Antibody binding to the putative Se/S carrier protein-like domain-containing protein from Tissierellia

The starting design is an antibody Fv whose loops lie across the strands and neighboring loops of this Tissierellia protein.

Target sequence: MEEKYLLLTFTTVSHTMQIEKELKTLEKKFKTIPTPREVSRSCGLAILLDPIELDFIKNLKKEGKTIDYVWTFEKTEDRGNVVTQVDI

Starting design: VH: QVQLVQSGAEVKKPGASVKVSCKASGYTFTDFTINWMRQAPGQGLEWMGWIIPENGITTYADKFQGRVTFTLDTSISTAYMELSRLRSDDTAVYYCARENDPFLGPDEEPIWGQGTLVTVSS VL: DVVMTQSPLSLPVTLGQPASISCRSSQSLLLVGGTNELHWYLQKPGQSPQLLIYEASKRASGVPDRFSGSGSGTDFTLKISRVEAEDVGVYYCMQDLQTPYTFGQGTKLEIK

Predicted starting complex, target first:
């Protein structure tokens, strides 16, 4: 089974850093990465999370936090990286 | 062959600045991040921050925020680290390293530069 | 910040005998899907650090199979099944899950 991640993308680096700080305060596991090249809409700095955090991320977006798009990101053995936007 | 070659040793006085270069060869410069670390004499390793050559975005460890600047010249595959307002406890070997990120580029091992000794003394 | 704690800090070993180094992180380094963002480096005398083990258990290219890594989450171990003279140096664990990236204090391996 291929590994799946949530990927958060942002309009500005400042927005990415705001979300990093919030995630650290809440002790969430995340990794900040350069935005994967399969994603065309980003400031260039993105955040990976466990898919189990989807509802938490939906709530942050509803609260007006500065997340631009949410994606599923999957590294596959035979299709390369697959990125699919999540409608939220 | 993949290499990171750093500029030579420097001796500085307190209050000065130093700029260390890190020239990459043997790979596509924009495919990997460049990390900067330092190691004081007889001490462990300390991460200073990173720069993304593809877009120039930087992250600095809080300890160095406001004193360190990472820059690039992509036309010559070179990264730079400048540290200002030097203090004697900034005496260290400074390393650049190409970091493997399995989410961004090819799954290749990190490569470290040879290190640059910066000595800060009056 | 994620604190990385190594033990022992000094490790004298008889040539040909096994060695074991422990690394503990203050937070879990297990990213989704079972990947640990924990790496082991060896710094031989007078050299830059070189990667030995990545993602807790995967040997880097050219690293002899007498080196192995294990553990997950917060507790990790590097083992050398039979220590050789070229294994002398300082071993560091390092996490790259969250910035600032942090290293353990180092374990100095010496032949006694």
């Amino acid at each position: 089974m291929e590994e799946k991640y949530l990927l958060l993308t942002f309009t500005t680096v400042s927005h990415t850093m705001q979300i990093e700080k919030e995630l650290k305060t809440l002790e969430k596991k995340f990794k900040t990465i350069p935005t994967p090249r399969e994603v065309s809409r980003s400031c260039g700095l993105a955040i990976l999370l466990d898919p189990i955090e989807l509802d938490f991320i939906k709530n942050l977006k509803k609260e007006g936090k500065t997340i631009d798009y949410v994606w599923t990101f999957e590294k596959t053995e035979d299709r390369g990286n697959v990125v699919t936007q999540v409608d939220i | 062959q993949v290499q990171l070659v750093q500029s030579g040793a420097e001796v500085k006085k307190p209050g000065a600045s130093v700029k260390v270069s890190c020239k990459a060869s043997g790979y596509t410069f924009t495919d990997f991040t460049i990390n900067w670390m330092r190691q004081a004499p007889g001490q462990g390793l300390e991460w200073m921050g990173w720069i993304i050559p593809e877009n120039g975005i930087t992250t600095y460890a809080d300890k160095f925020q406001g004193r360190v600047t990472f820059t690039l010249d992509t036309s010559i595959s070179t990264a730079y680290m400048e540290l200002s307002r030097l203090r004697s406890d900034d005496t260290a070997v400074y390393y650049c390293a190409r970091e493997n990120d399995p989410f961004l580029g090819p799954d290749e091992e990190p490569i470290w530069g040879q290190g640059t000794l910066v000595t800060v003394s009056s | 910040d994620v604190v990385m704690t190594q033990s022992p800090l000094s490790l004298p070993v008889t040539l040909g005998q096994p060695a074991s180094i422990s690394c503990r992180s203050s937070q879990s380094l297990l990213l989704v899907g079972g990947t640990n963002e924990l790496h082991w480096y060896l710094q031989k005398p007078g050299q830059s650090p070189q990667l030995l083990i990545y993602e807790a258990s995967k040997r880097a290219s050219g690293v002899p199979d007498r080196f192995s890594g294990s553990g997950s989450g917060t507790d990790f171990t590097l083992k050398i099944s039979r220590v050789e003279a070229e294994d002398v140096g300082v071993y560091y664990c390092m996490q790259d899950l969250q910035t600032p990236y942090t290293f353990g204090q180092g374990t100095k391996l010496e032949i006694k």

All structures and binding effects here come from prediction, not experiment. Numbering runs sequentially along each chain, without an antibody scheme.

Heavy-chain W50, I52 and I57 together cover target V13, I33, P34 and L45, while heavy-chain F103 nestles among target Y5, K31, L48 and F73. Heavy-chain T30, D31 and E54 hold target R37, and light-chain E37 and D96 form salt bridges with target K31.

1. Heavy-chain I57V with F103N is disfavored by the calculation. Valine loses target G44, and asparagine only grazes the surface that phenylalanine covered. A small polar side chain probably suits that largely hydrophobic site poorly.

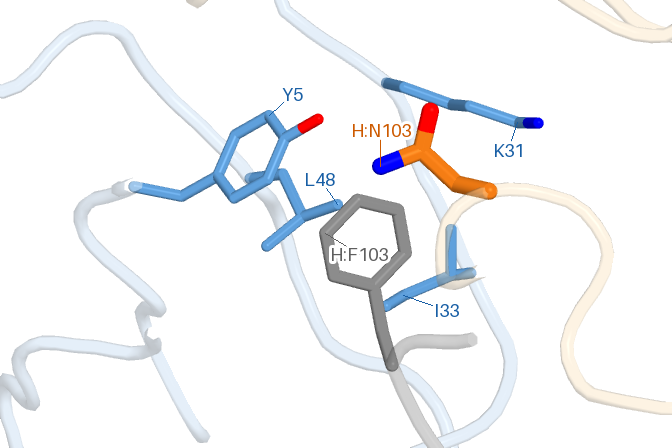
Heavy-chain F103N near target Y5, K31, I33 and L48, with the old binder overlaid on the new pose (old side chain gray, new orange, target blue). Only one of the repeated predictions is pictured each time, with dashes for its possible hydrogen bonds; the text follows the consensus of the predictions, so the two can differ.

2. For heavy-chain T33I with I57L, the predicted effect is negative. The new isoleucine rests against target P34, but leucine gives up target L45. Since leucine and isoleucine are equal in size, shape may matter at heavy-chain 57.

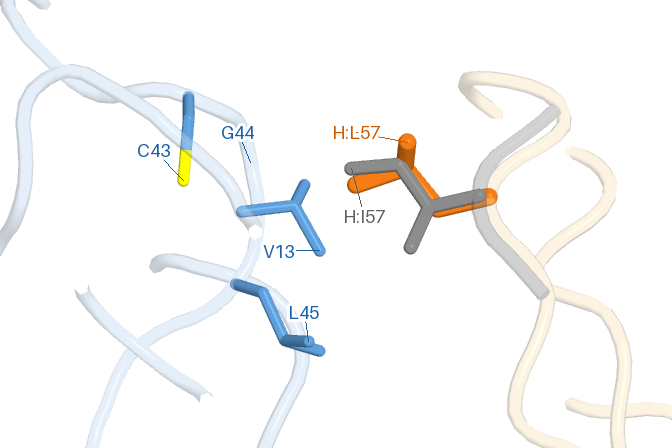
Heavy-chain I57L beside target V13, C43, G44 and L45.

3. Heavy-chain D31E with light-chain V32F is predicted to be deleterious. Phenylalanine trades target P51 for K29, L48 and L49. Glutamate keeps aspartate's charge but not its salt bridge to target R37, and heavy-chain T30 and E54 also release that arginine, perhaps outweighing the added packing.

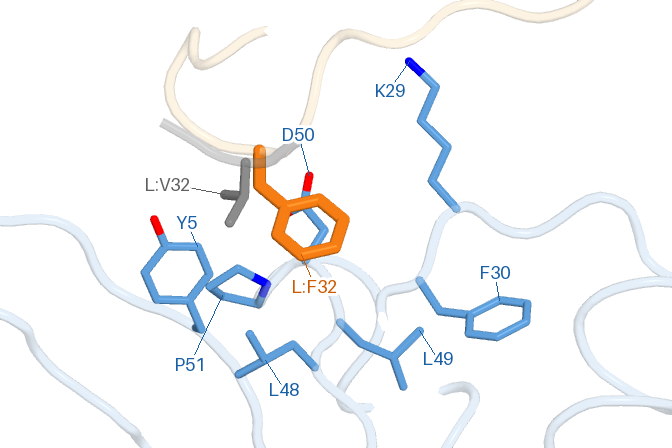
Light-chain V32F among target Y5, K29, L48, L49, D50 and P51.

4. Heavy-chain P102T with light-chain T35V is favored by the calculation and becomes the baseline. Valine packs against target E3, which the old threonine only brushed. Heavy-chain T102 has no stable contact, but heavy-chain D107 gains a salt bridge to target K75, possibly because removing proline lets the loop adjust.

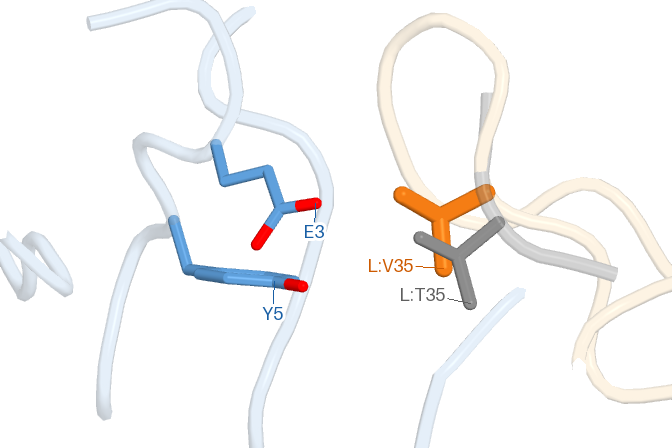
Light-chain T35V next to target E3 and Y5.

5. Heavy-chain D101E with light-chain Q98I has a strongly negative predicted effect. Glutamate gains a salt bridge to target R37, but heavy-chain T30 and E54 lose their bonds to it. Isoleucine, lacking an amide, forfeits glutamine's hydrogen bond to the target K28 backbone and also leaves target F30.

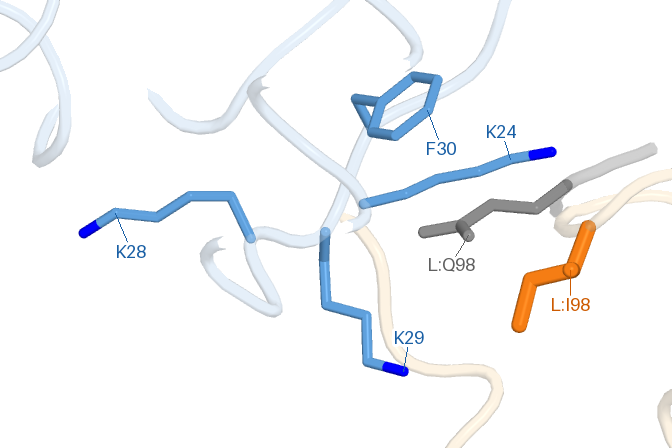
Light-chain Q98I with target K24, K28, K29 and F30.

6. With heavy-chain T33E and light-chain D96G, the design is much less likely to bind, by the model. Glycine retains the backbone hydrogen bond to target K31 but cannot form the salt bridge. Glutamate loses threonine's packing against target P34, whose nonpolar ring is probably a poor partner for a charge.

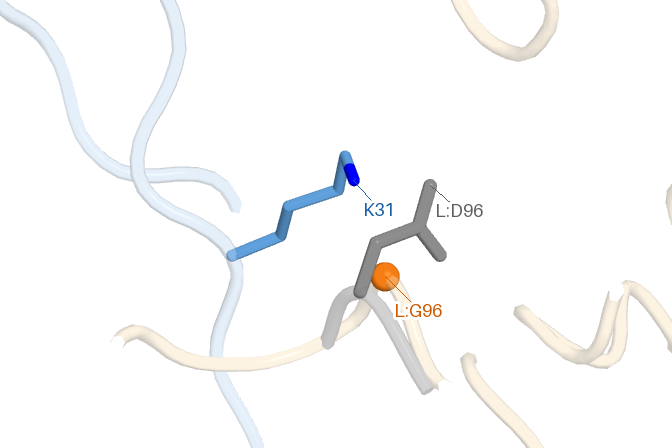
Light-chain D96G beside target K31.

7. Heavy-chain W50F with light-chain Q98V, T99Y and Y101Q is disfavored by the calculation. The pose shifts, and the new tyrosine lies against target T32, I33, P34 and L45. Phenylalanine loses target I33, and the replaced light-chain residues lose hydrogen bonds to target K24 and K28. The new packing apparently fails to compensate.

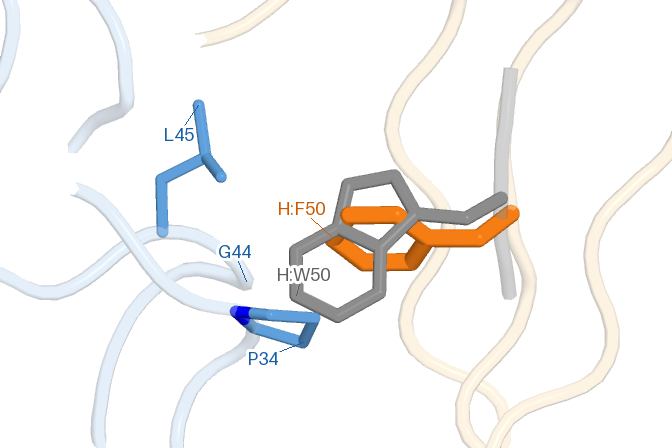
Heavy-chain W50F near target P34, G44 and L45, with the old binder overlaid on the new pose.

8. Heavy-chain I52T and D107T with light-chain L30Y and Y101F are predicted to be highly deleterious. The threonines lose the packing against target P34 and the salt bridge to target K75, respectively, and the backbone hydrogen bond to target K29 disappears. No single loss can be blamed.

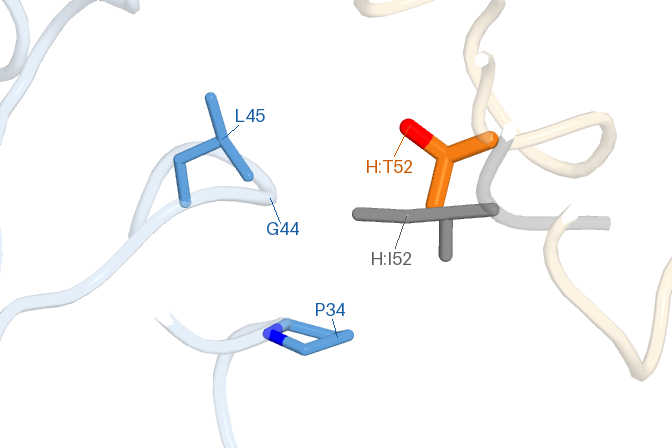
Heavy-chain I52T with target P34, G44 and L45.

9. For heavy-chain F32H with E99L, the predicted effect is positive, and both join the baseline. Neither position touches the target steadily before or after, so direct contacts do not explain the gain.

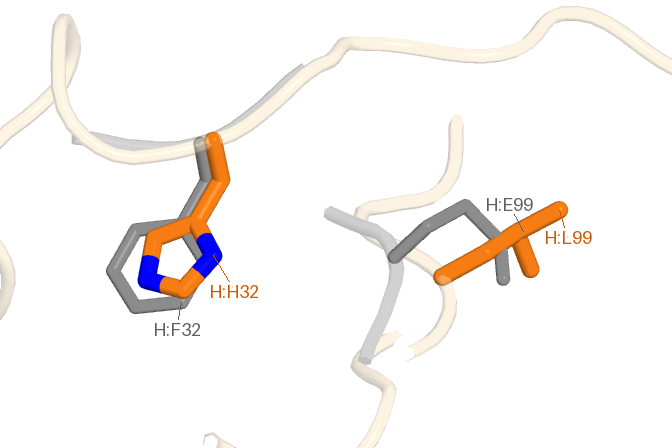
Heavy-chain E99L and F32H, with no target residue near enough to draw.

10. The calculation disfavors heavy-chain F103L with D107L. Leucine at 103 touches target Y5 and K31 but loses I33, L48, F73 and K75. Leucine at 107 has no charge to sustain the salt bridge to target K75. Either could account for the decline.

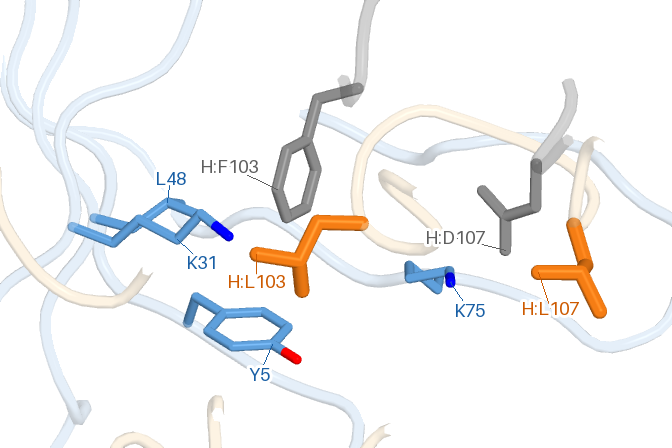
Heavy-chain F103L and D107L near target Y5, K31, L48 and K75, with the old binder overlaid on the new pose.

11. Heavy-chain T30L with light-chain G33E is predicted to be neutral, so the baseline stands. Leucine keeps the hydrogen bond to target R37, presumably because it comes from the binder's backbone. Glutamate only skims target D50.

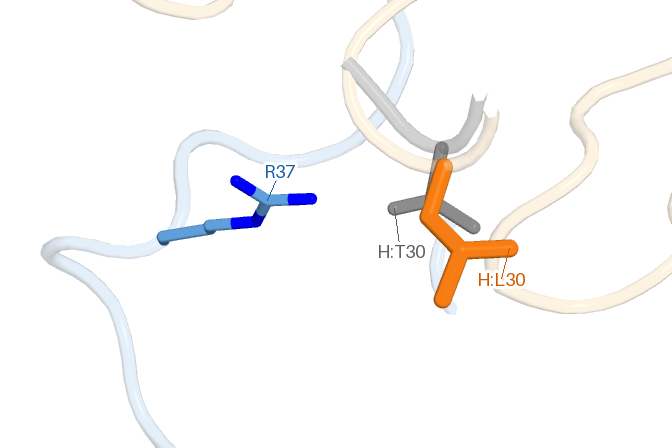
Heavy-chain T30L beside target R37.

12. Heavy-chain D107Y with light-chain L97R is strongly disfavored by the calculation. Arginine gains a hydrogen bond to the target F30 backbone. However, tyrosine drops the salt bridge to target K75, and heavy-chain T30 and E54 disengage from target R37.

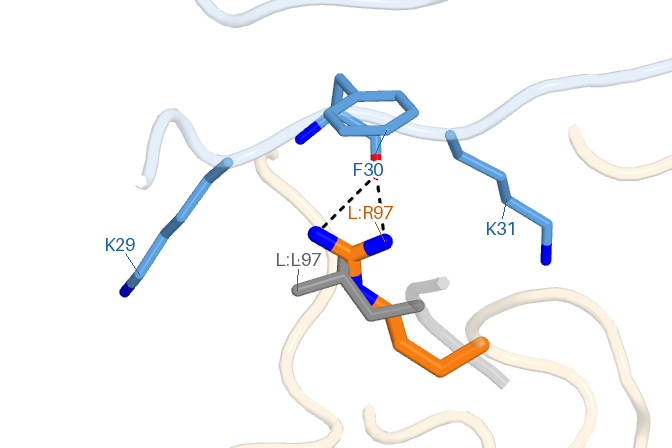
Light-chain L97R with target K29, F30 and K31.

13. Heavy-chain N100V and F103I with light-chain G33E and E37F are predicted to be beneficial, and all enter the baseline. Isoleucine keeps target L48 and F73, which leucine lost, while neighboring heavy-chain L104 gains target P36 and F73. Light-chain F37 packs against target K31 without the former salt bridge, and the other replacements make no stable contact. Better hydrophobic fit is a plausible cause.

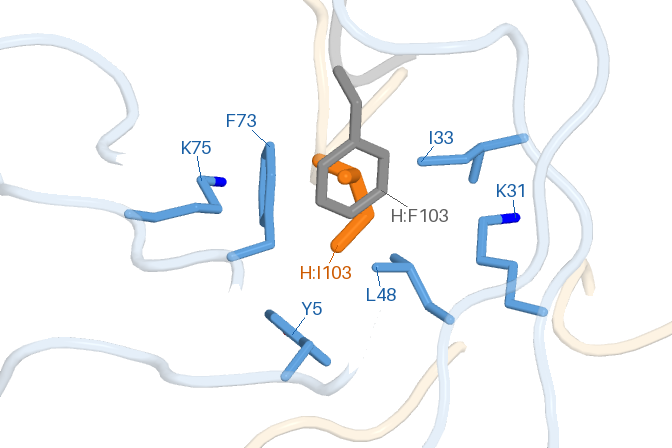
Heavy-chain F103I among target Y5, K31, I33, L48, F73 and K75.

14. Heavy-chain L104Y with light-chain Q98D has a neutral predicted effect and is not kept. Tyrosine exchanges packing against target I33, P34 and F73 for hydrogen bonds to target E38 and the R37 backbone. Aspartate leaves target K28 and F30 for a salt bridge to K24. These trades seem to cancel.

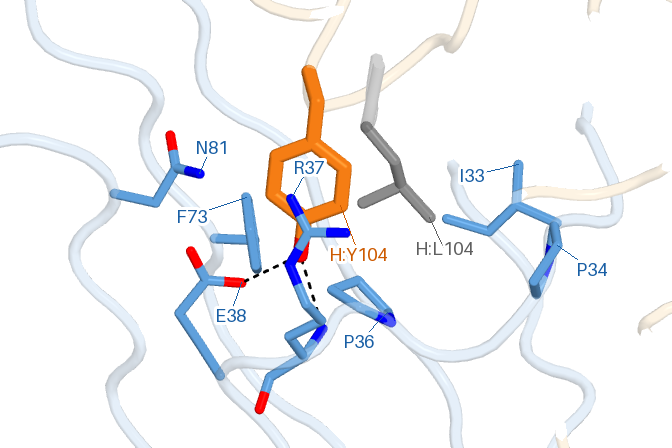
Heavy-chain L104Y near target I33, P34, P36, R37, E38 and F73.

15. With heavy-chain W50S and L104Y, the design is about as likely to bind, by the model, and the baseline stays. Serine loses tryptophan's contacts with target I33, P34 and L45. Tyrosine still covers target I33 and P34 and adds a hydrogen bond to the P34 backbone, which may compensate.

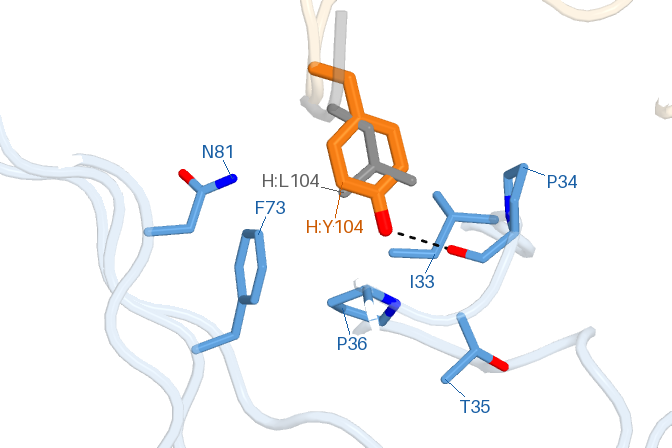
Heavy-chain L104Y near target I33, P34, T35, P36 and F73.

The best design is variant 13, which has a confidently predicted interface and is far more likely to bind than the start, by the model. It carries heavy-chain F32H, E99L, N100V, P102T and F103I, and light-chain G33E, T35V and E37F.

Final design: VH: QVQLVQSGAEVKKPGASVKVSCKASGYTFTDHTINWMRQAPGQGLEWMGWIIPENGITTYADKFQGRVTFTLDTSISTAYMELSRLRSDDTAVYYCARLVDTILGPDEEPIWGQGTLVTVSS VL: DVVMTQSPLSLPVTLGQPASISCRSSQSLLLVEGVNFLHWYLQKPGQSPQLLIYEASKRASGVPDRFSGSGSGTDFTLKISRVEAEDVGVYYCMQDLQTPYTFGQGTKLEIK

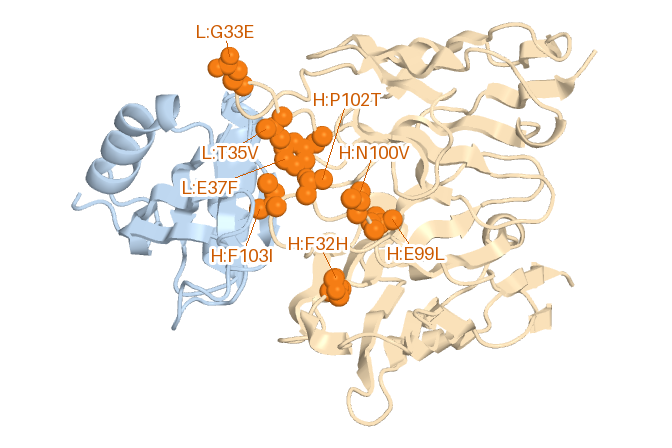
The final complex, with the target pale blue, the binder pale orange and side chains that differ from the start as orange spheres.

Because replacements always come in groups, advice on single positions is inferred. The predictions favor a hydrophobic center: isoleucine or phenylalanine at heavy-chain 103, reaching target L48 and F73, and isoleucines at heavy-chain 52 and 57, covering target P34 and L45. Heavy-chain W50 and L104 extend this patch, although serine and tyrosine there are tolerated together. At the edge, light-chain 35 accepts a nonpolar valine.

Around that center, the predictions favor polar anchors: the heavy-chain 30 backbone and acidic heavy-chain D31 and E54 at target R37, light-chain D96 at target K31, a polar side chain at light-chain 98, and aspartate at heavy-chain 107. They argue against small polar residues at heavy-chain 52 or 103 and against disturbing the hold on target R37, since every variant that loses its salt bridge with heavy-chain E54 is disfavored.